# Mutations in a minibinder against an ArsR family regulator

The target was an ArsR family transcriptional regulator from Micrococcales.

Target sequence: MAAEAGLEATAALFKVLGSESRLILLRLLSSKPATVGELTGLSGMSQPLVSQHLKTLRQAGIITVSRIGREAEYQLADHHIAHVVDDAIAHVTEDTPEEKE

Starting binder: SQDEIDEAIDKIFVGKLEILNVIIDALTLILKNLKESGASKTAISIAKAALDAAKTVNDAVPDAMYKFEKKVQARQAAERARKGGNQ

Co-folded model of the target and the binder:
Amino acid sequence: MAAEAGLEATAALFKVLGSESRLILLRLLSSKPATVGELTGLSGMSQPLVSQHLKTLRQAGIITVSRIGREAEYQLADHHIAHVVDDAIAHVTEDTPEEKE
Amino acid sequence: SQDEIDEAIDKIFVGKLEILNVIIDALTLILKNLKESGASKTAISIAKAALDAAKTVNDAVPDAMYKFEKKVQARQAAERARKGGNQ
């Protein structure tokens, strides 16, 4: 029941996460909320590219947007995404030949 | 110049994103209206298939744009390394 709930939605989530440039933005947002301009500067991607990825991430429910003054500020919808991304990166970047020993 | 070529390619990518977003927005609205008006299941299914196809194409464009931007950055880094090596 709860264990199998949302597997289709989870598969869709991983499809959205399966983009290097979107993962870069998610790591930046896991540190703190940010504007498009801040993400553009920190990521090195162009603003149109950053904006498009933010649209995709927002439509997927992975991030939310707040209006703080004149700027749109983006943040992760919850901390689960940060943990998934961080754990996946840790797994693929750690060279541990002794996985159990 | 290479900078002019890079800028032209960048404008092409931006244009692709704009066109695809317009198509997706239009198809999203069309599908919503069909459902609200009680259109046939066949009409709704066709509109949904078109929207899904457009979204699939739209995922590929940003990834290609990212790869292009990385290629430009790598070329610029290599150029700086050559200029530094001449000093």
């Amino acid at each position: 029941m709860a264990a199998e709930a949302g597997l289709e939605a989870t598969a869709a989530l991983f499809k959205v996460l399966g983009s290097e440039s979107r993962l870069i933005l998610l790591r930046l947002l896991s540190s703190k909320p940010a504007t498009v301009g801040e993400l553009t500067g920190l990521s090195g991607m162009s603003q149109p590219l950053v904006s498009q990825h933010l649209k995709t991430l927002r439509q997927a429910g992975i991030i939310t947007v707040s209006r703080i003054g004149r700027e749109a500020e983006y943040q992760l919808a919850d901390h689960h995404i940060a943990h998934v991304v961080d754990d996946a990166i840790a797994h693929v970047t750690e060279d541990t030949p002794e996985e159990k020993e | 110049s290479q900078d002019e070529i890079d800028e032209a390619i960048d404008k092409i990518f931006v244009g692709k994103l704009e066109i695809l977003n317009v198509i997706i927005d239009a198809l999203t609205l069309i599908l919503k209206n069909l459902k609200e008006s009680g259109a046939s299941k066949t009409a709704i299914s066709i509109a949904k298939a078109a929207l899904d196809a457009a979204k699939t194409v739209n995922d590929a464009v940003p990834d290609a744009m990212y790869k292009f931007e990385k290629k430009v950055q790598a070329r610029q880094a290599a150029e700086r390394a050559r200029k530094g090596g001449n000093q």

All structures and outcomes described here were computed, and none was measured.

## Round 1: D63S and E69S

D63S with E69S brought a large predicted loss against the starting design. The binder's Asp63 had hydrogen-bonded to target Ser19, while its Glu69 had hydrogen-bonded to target Ser46, backbone included, and rested against Leu49. Serine is uncharged and probably too short to replace glutamate there, but the variant could not be placed reliably, and neither mutation was tested alone.

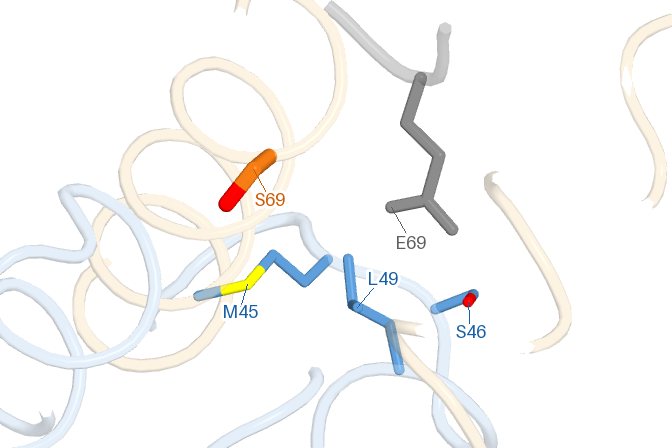
E69S overlaid on the earlier pose, with the old side chain gray, the new one orange, and target Met45, Ser46 and Leu49 blue. Each close-up shows one of several predicted models, with close polar atoms joined by dashes; only those that persist from model to model count as bonds in the text.

## Round 2: L17I and Y66I

The pair L17I and Y66I ranked far below the starting design, which remained the current lead. Binder Leu17 had touched target Gln52, and binder Tyr66 had covered target Glu20, Ser21, Ile24, Met45 and Leu49, hydrogen-bonding to Glu20. No dependable complex emerged, perhaps because isoleucine cannot span the surface that an aromatic ring covers.

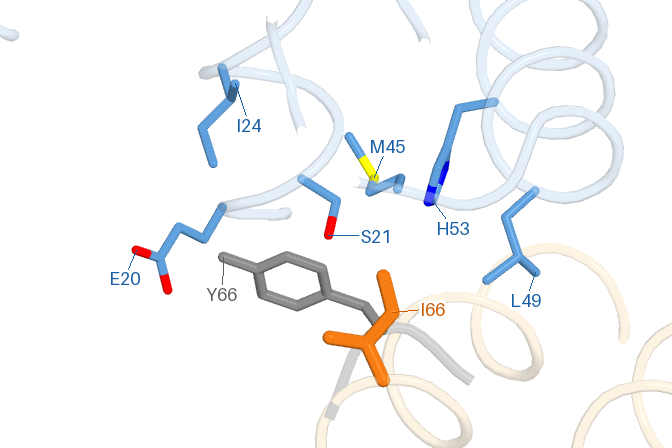
Y66I among target Glu20, Ser21, Ile24, Met45, Leu49 and His53.

## Round 3: D59Y and N86R

D59Y and N86R came out ahead in the prediction, and both were carried into the current lead. Binder Asp59 had made no lasting contact, whereas tyrosine reached target Val16 and Thr56. A salt bridge also appeared between binder Lys48 and target Glu8. Position 86, in a binder loop, had no stable partner before or after. The new aromatic packing was thus the likelier explanation, although it was not isolated.

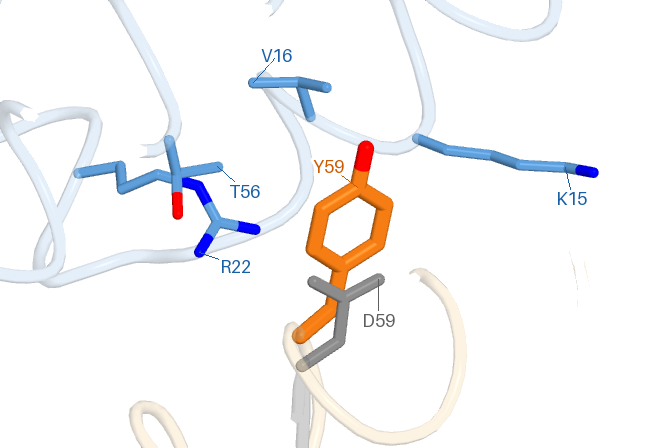
D59Y beside target Lys15, Val16, Arg22 and Thr56.

## Round 4: V57I and M65Q

V57I with M65Q was disfavored by the calculation and discarded. Binder position 57 held no consistent contact in either form, and Gln65 lay against target Leu49 as methionine had. Elsewhere, binder Asp63 gained contacts with target Ser19 and Ser21, but binder Val14 left target Pro48, and binder Asp25 and Lys48 lost their salt bridges to target Lys55 and Glu8. A polar amide may have suited the hydrophobic leucine less well.

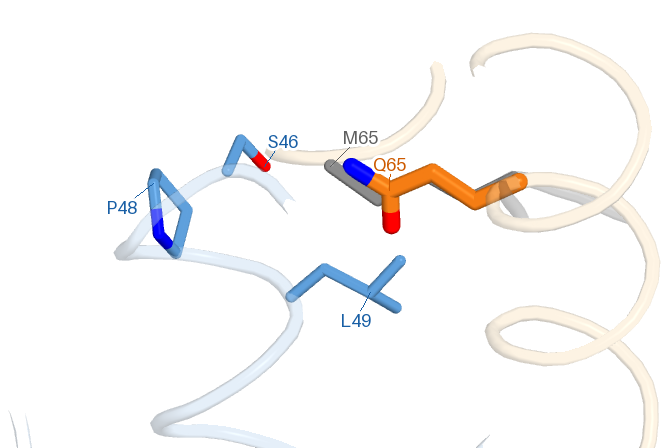
M65Q near target Ser46, Pro48 and Leu49.

## Round 5: P62T and Y66W

P62T and Y66W produced a large predicted gain, and the variant became the current lead. In the binder's second helix, Pro62 had only grazed target Leu49, Gln52 and His53, whereas threonine settled against them. Binder Trp66 retained target Ser21, Met45 and Leu49 but gave up Glu20 and Ile24. Binder Tyr59 also left target Val16, and binder Asp63 lost its hydrogen bond to target Ser19.

Removing proline may have regularized the helix, and the broad indole may have suited the nonpolar patch, but their contributions could not be separated.

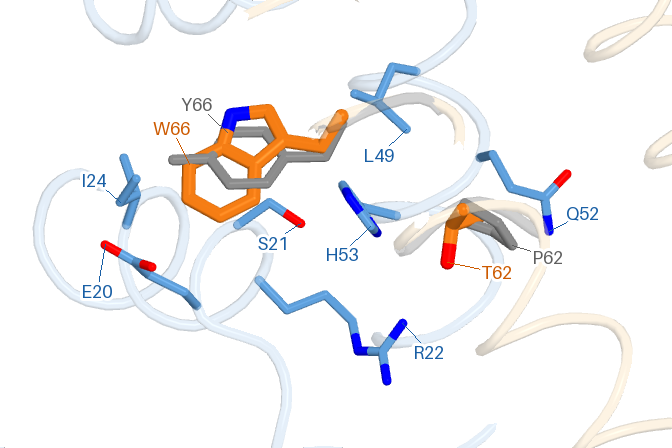
Y66W and P62T with target Glu20, Ser21, Arg22, Ile24, Leu49, Gln52 and His53.

## Round 6: N58S and Q73R

N58S and Q73R left the ranking essentially unchanged and were not retained. Binder Asn58 had only brushed target Gln52 and Thr56, and serine still brushed Gln52. Binder Arg73 preserved glutamine's hydrogen bond to the backbone of target Gly44, suggesting that either long donor could serve.

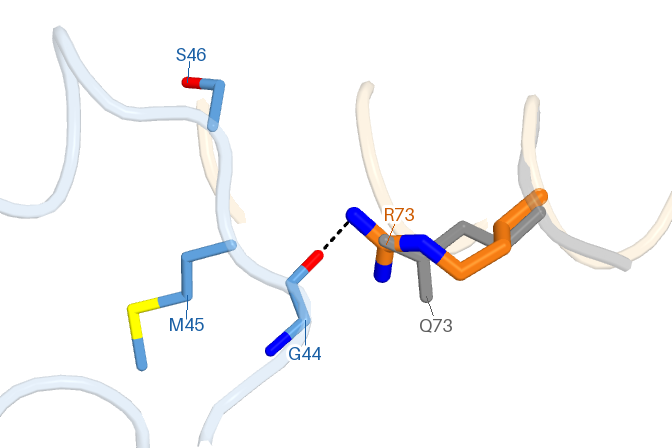
Q73R beside target Gly44, Met45 and Ser46.

## Round 7: L17P and E69R

With L17P and E69R, the design fell far behind in the prediction. Binder Leu17 had met target Gln52, and binder Glu69 had engaged target Ser46 and Leu49, but the variant's position was too uncertain to assign contacts. Proline could have distorted the first helix, while arginine could not replace a carboxylate as a hydrogen-bond acceptor.

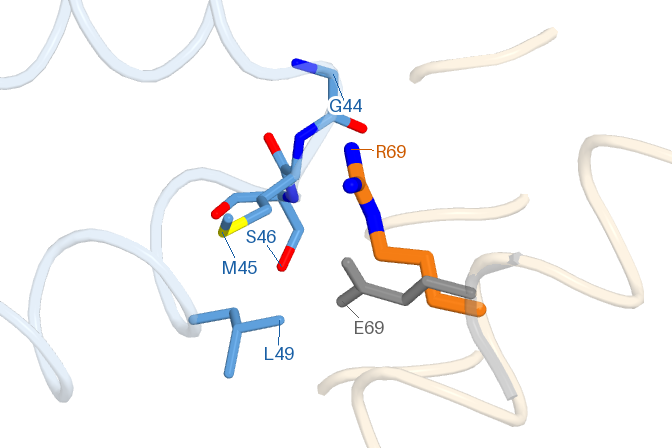
E69R overlaid on the earlier pose, with target Gly44, Met45, Ser46 and Leu49.

## Round 8: M65W and K70Y

M65W combined with K70Y was strongly disfavored by the calculation. In the current lead, Met65 lay against target Leu49, while Lys70, originally salt-bridged to target Glu20, now scarcely reached it. A rigid indole at position 65 might have crowded the interface, though there was no trustworthy pose to confirm this.

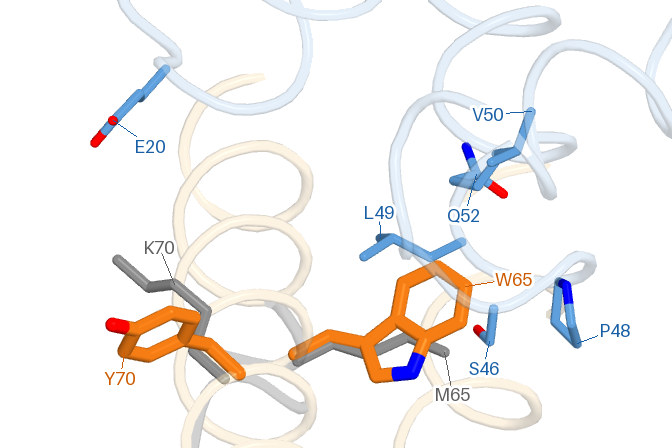
M65W and K70Y overlaid on the earlier pose, with target Glu20, Ser46, Pro48, Leu49, Val50 and Gln52.

## Round 9: L17P and Q73G

L17P and Q73G ranked far lower than the current lead. No convincing arrangement replaced the one in which binder Leu17 met target Gln52 and binder Gln73 bonded to target Gly44. Glycine has no side chain to supply that bond, and both new residues tend to destabilize helices, so the binder's fold may also have suffered.

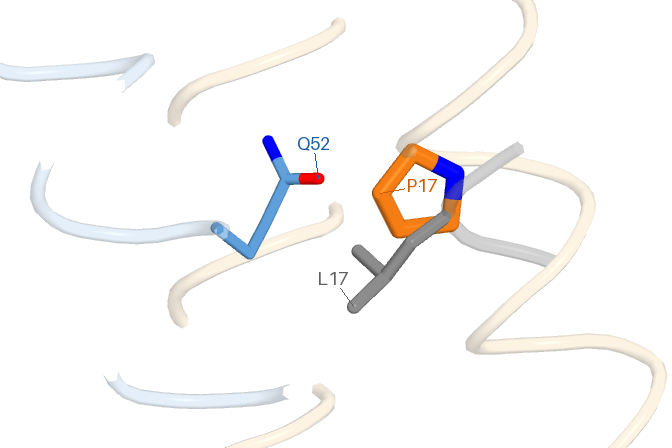
L17P next to target Gln52.

## Round 10: L17V and N58F

L17V with N58F gave a large predicted loss. Binder Val17 still met target Gln52, and binder Phe58, like asparagine, only skimmed target Gln52 and Thr56. Binder Thr62, however, lost its packing against Gln52. The added ring or the branched valine may have disturbed the local fit, but the contacts hardly explained so large a decline.

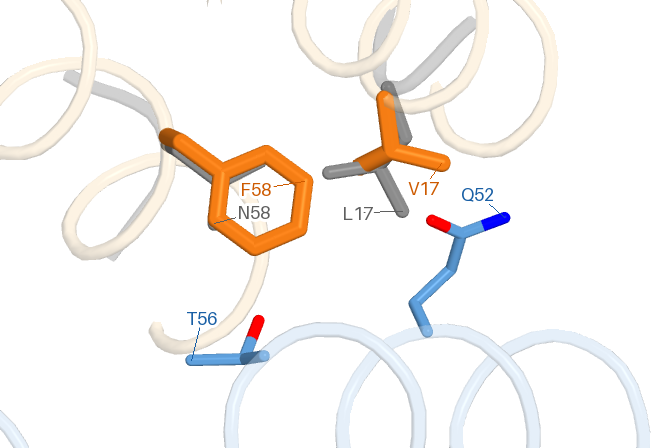
N58F and L17V near target Gln52 and Thr56.

## Round 11: M65Q and K71A

The variant carrying M65Q and K71A came out far behind in the prediction. Its placement on the target was unresolved. Binder Lys71 had lacked a regular partner, whereas binder Met65 had leaned on target Leu49. Together with round 4, this suggested a preference for methionine over glutamine, although an indirect effect of K71A remained possible.

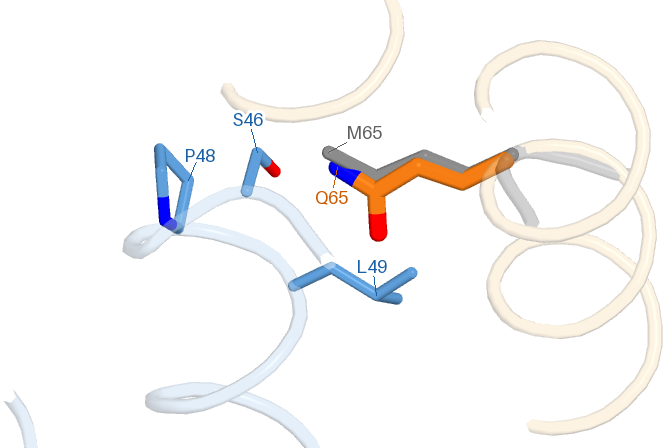
M65Q overlaid on the earlier pose, with target Ser46, Pro48 and Leu49.

## Round 12: W66F and E69M

W66F and E69M ranked much lower, and the binder shifted on the target. Its Phe66 contacted target Glu20, Ser21 and Ile24, abandoning the Met45 and Leu49 that tryptophan had covered. Binder Met69 lay against target Met45 without glutamate's hydrogen bonds to Ser46. Losing those directional bonds, reducing the ring, or both may have let the binder move.

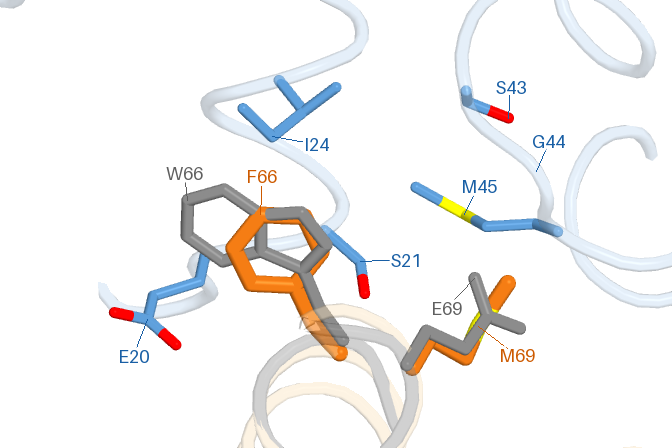
W66F and E69M, with the old binder overlaid on the new pose beside target Glu20, Ser21, Ile24, Ser43, Gly44 and Met45.

## Round 13: Y59E and W66Y

Y59E and the reversion W66Y resulted in a predicted loss. In the current lead, Tyr59 lay against target Lys15, Arg22 and Thr56; glutamate exchanged this packing for a salt bridge to Arg22. Binder Tyr66 recovered its original contacts, including the hydrogen bond to target Glu20, and binder Asn58 bonded to target Gln52. Meanwhile, binder Lys48 parted from target Glu8, and binder Thr62 from target Leu49. The new polar interactions apparently did not repay these losses.

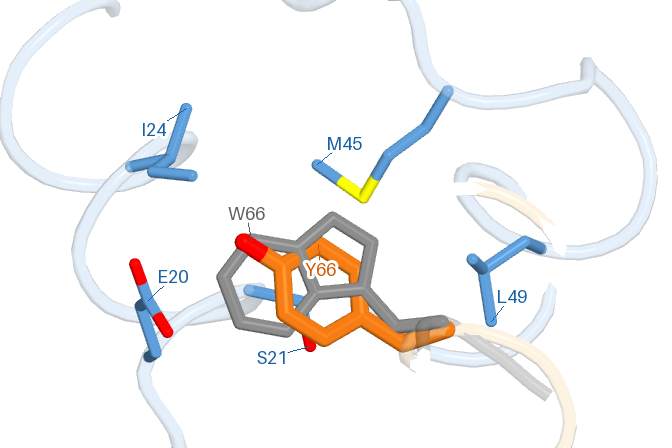
W66Y among target Glu20, Ser21, Ile24, Met45 and Leu49.

## Round 14: Y59F and E69L

Y59F paired with E69L was heavily disfavored by the calculation. Binder Phe59 kept tyrosine's contacts with target Lys15, Arg22 and Thr56 and added Val16. Binder Leu69 met target Met45 in place of Ser46 and Leu49, and its side chain could form no hydrogen bonds. Because the aromatic packing survived, removal of the carboxylate was the more plausible cause.

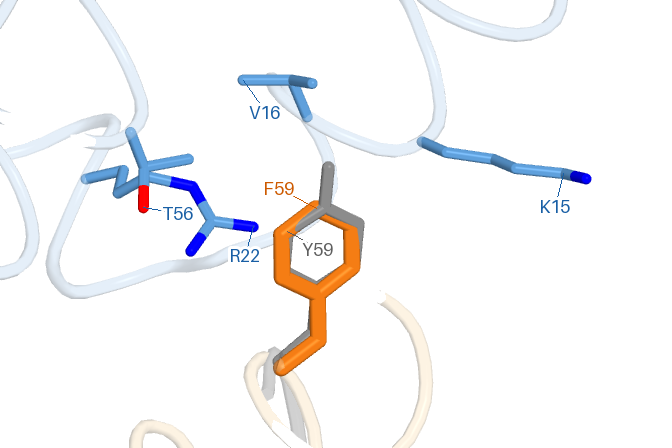
Y59F beside target Lys15, Val16, Arg22 and Thr56.

## Round 15: N21T and N58Y

N21T and N58Y led to a large predicted loss. Asn21, on the binder's first helix, had hydrogen-bonded to target Gln52 and rested on Lys55, but threonine hardly reached either. Binder Tyr58 gained packing and a hydrogen bond with target Gln52, while binder Thr62 lost contact with that residue. As in round 10, a ring at position 58 may have disrupted the arrangement around Gln52.

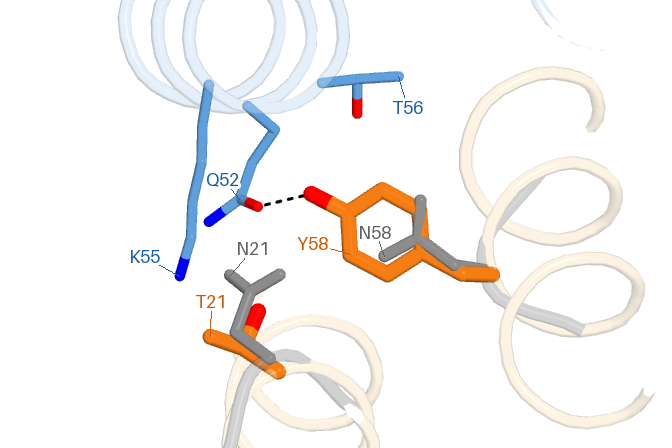
N21T and N58Y with target Gln52, Lys55 and Thr56.

## Round 16: L17A and Y59D

L17A with Y59D ranked lower than the current lead. Binder Ala17 maintained contact with target Gln52, binder Asp59 formed a salt bridge with target Arg22, and binder Asn58 gained hydrogen bonds to target Gln52 and Thr56. As in round 13, an ion pair seemed a poor substitute for the aromatic packing, although shortening Leu17 could also have contributed.

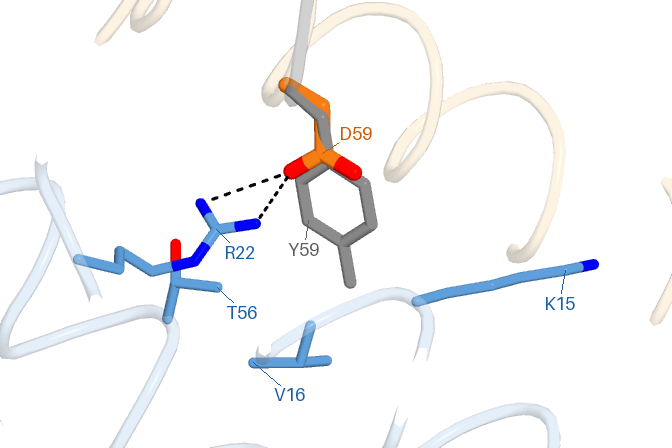
Y59D beside target Lys15, Val16, Arg22 and Thr56.

## The final design

The best design came from round 5. It carried D59Y, P62T, Y66W and N86R, ranked far above the start, and had a confidently predicted interface.

Final binder: SQDEIDEAIDKIFVGKLEILNVIIDALTLILKNLKESGASKTAISIAKAALDAAKTVNYAVTDAMWKFEKKVQARQAAERARKGGRQ

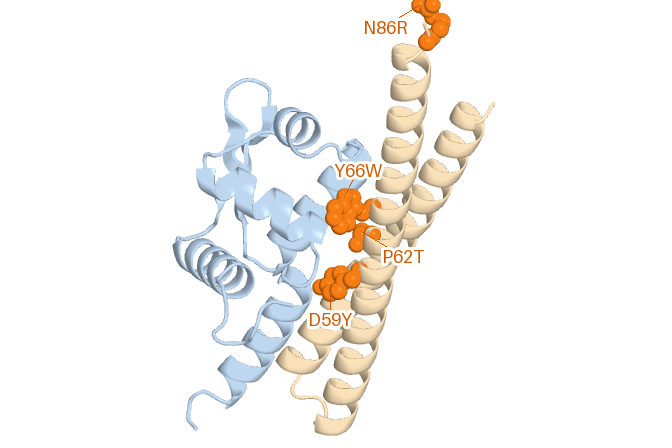
The whole final complex, with the target pale blue, the binder pale orange, and side chains differing from the start as orange spheres.

## What the target wanted from a binder

The predictions favored a second helix fitted closely around target Leu49, with threonine at binder position 62, flexible nonpolar methionine at 65, and a large aromatic, tryptophan, at 66. They also favored tyrosine over an acid at binder position 59, despite the nearby positive charges of target Lys15 and Arg22. Because mutations came in pairs, these individual preferences remained inferences.

Polar contacts flanked this packing. Every replacement of binder Glu69, the partner of target Ser46, accompanied a large predicted loss. Binder position 73 accommodated a long donor, glutamine or arginine, toward the backbone of target Gly44, and binder Lys48 paired with target Glu8. On the first helix, the favored design set Val14 against target Pro48 and Leu17 against target Gln52, with binder Asn21 and Asp25 hydrogen-bonding to target Gln52 and Gln59, respectively.

The predictions disfavored designs that introduced proline or glycine into the contacting helices, aromatic rings at binder position 58, glutamine or tryptophan at 65, smaller residues at 66, or substitutes for Leu17 and Asn21. Extra hydrogen bonds and salt bridges brought no predicted advantage where aromatic packing was given up.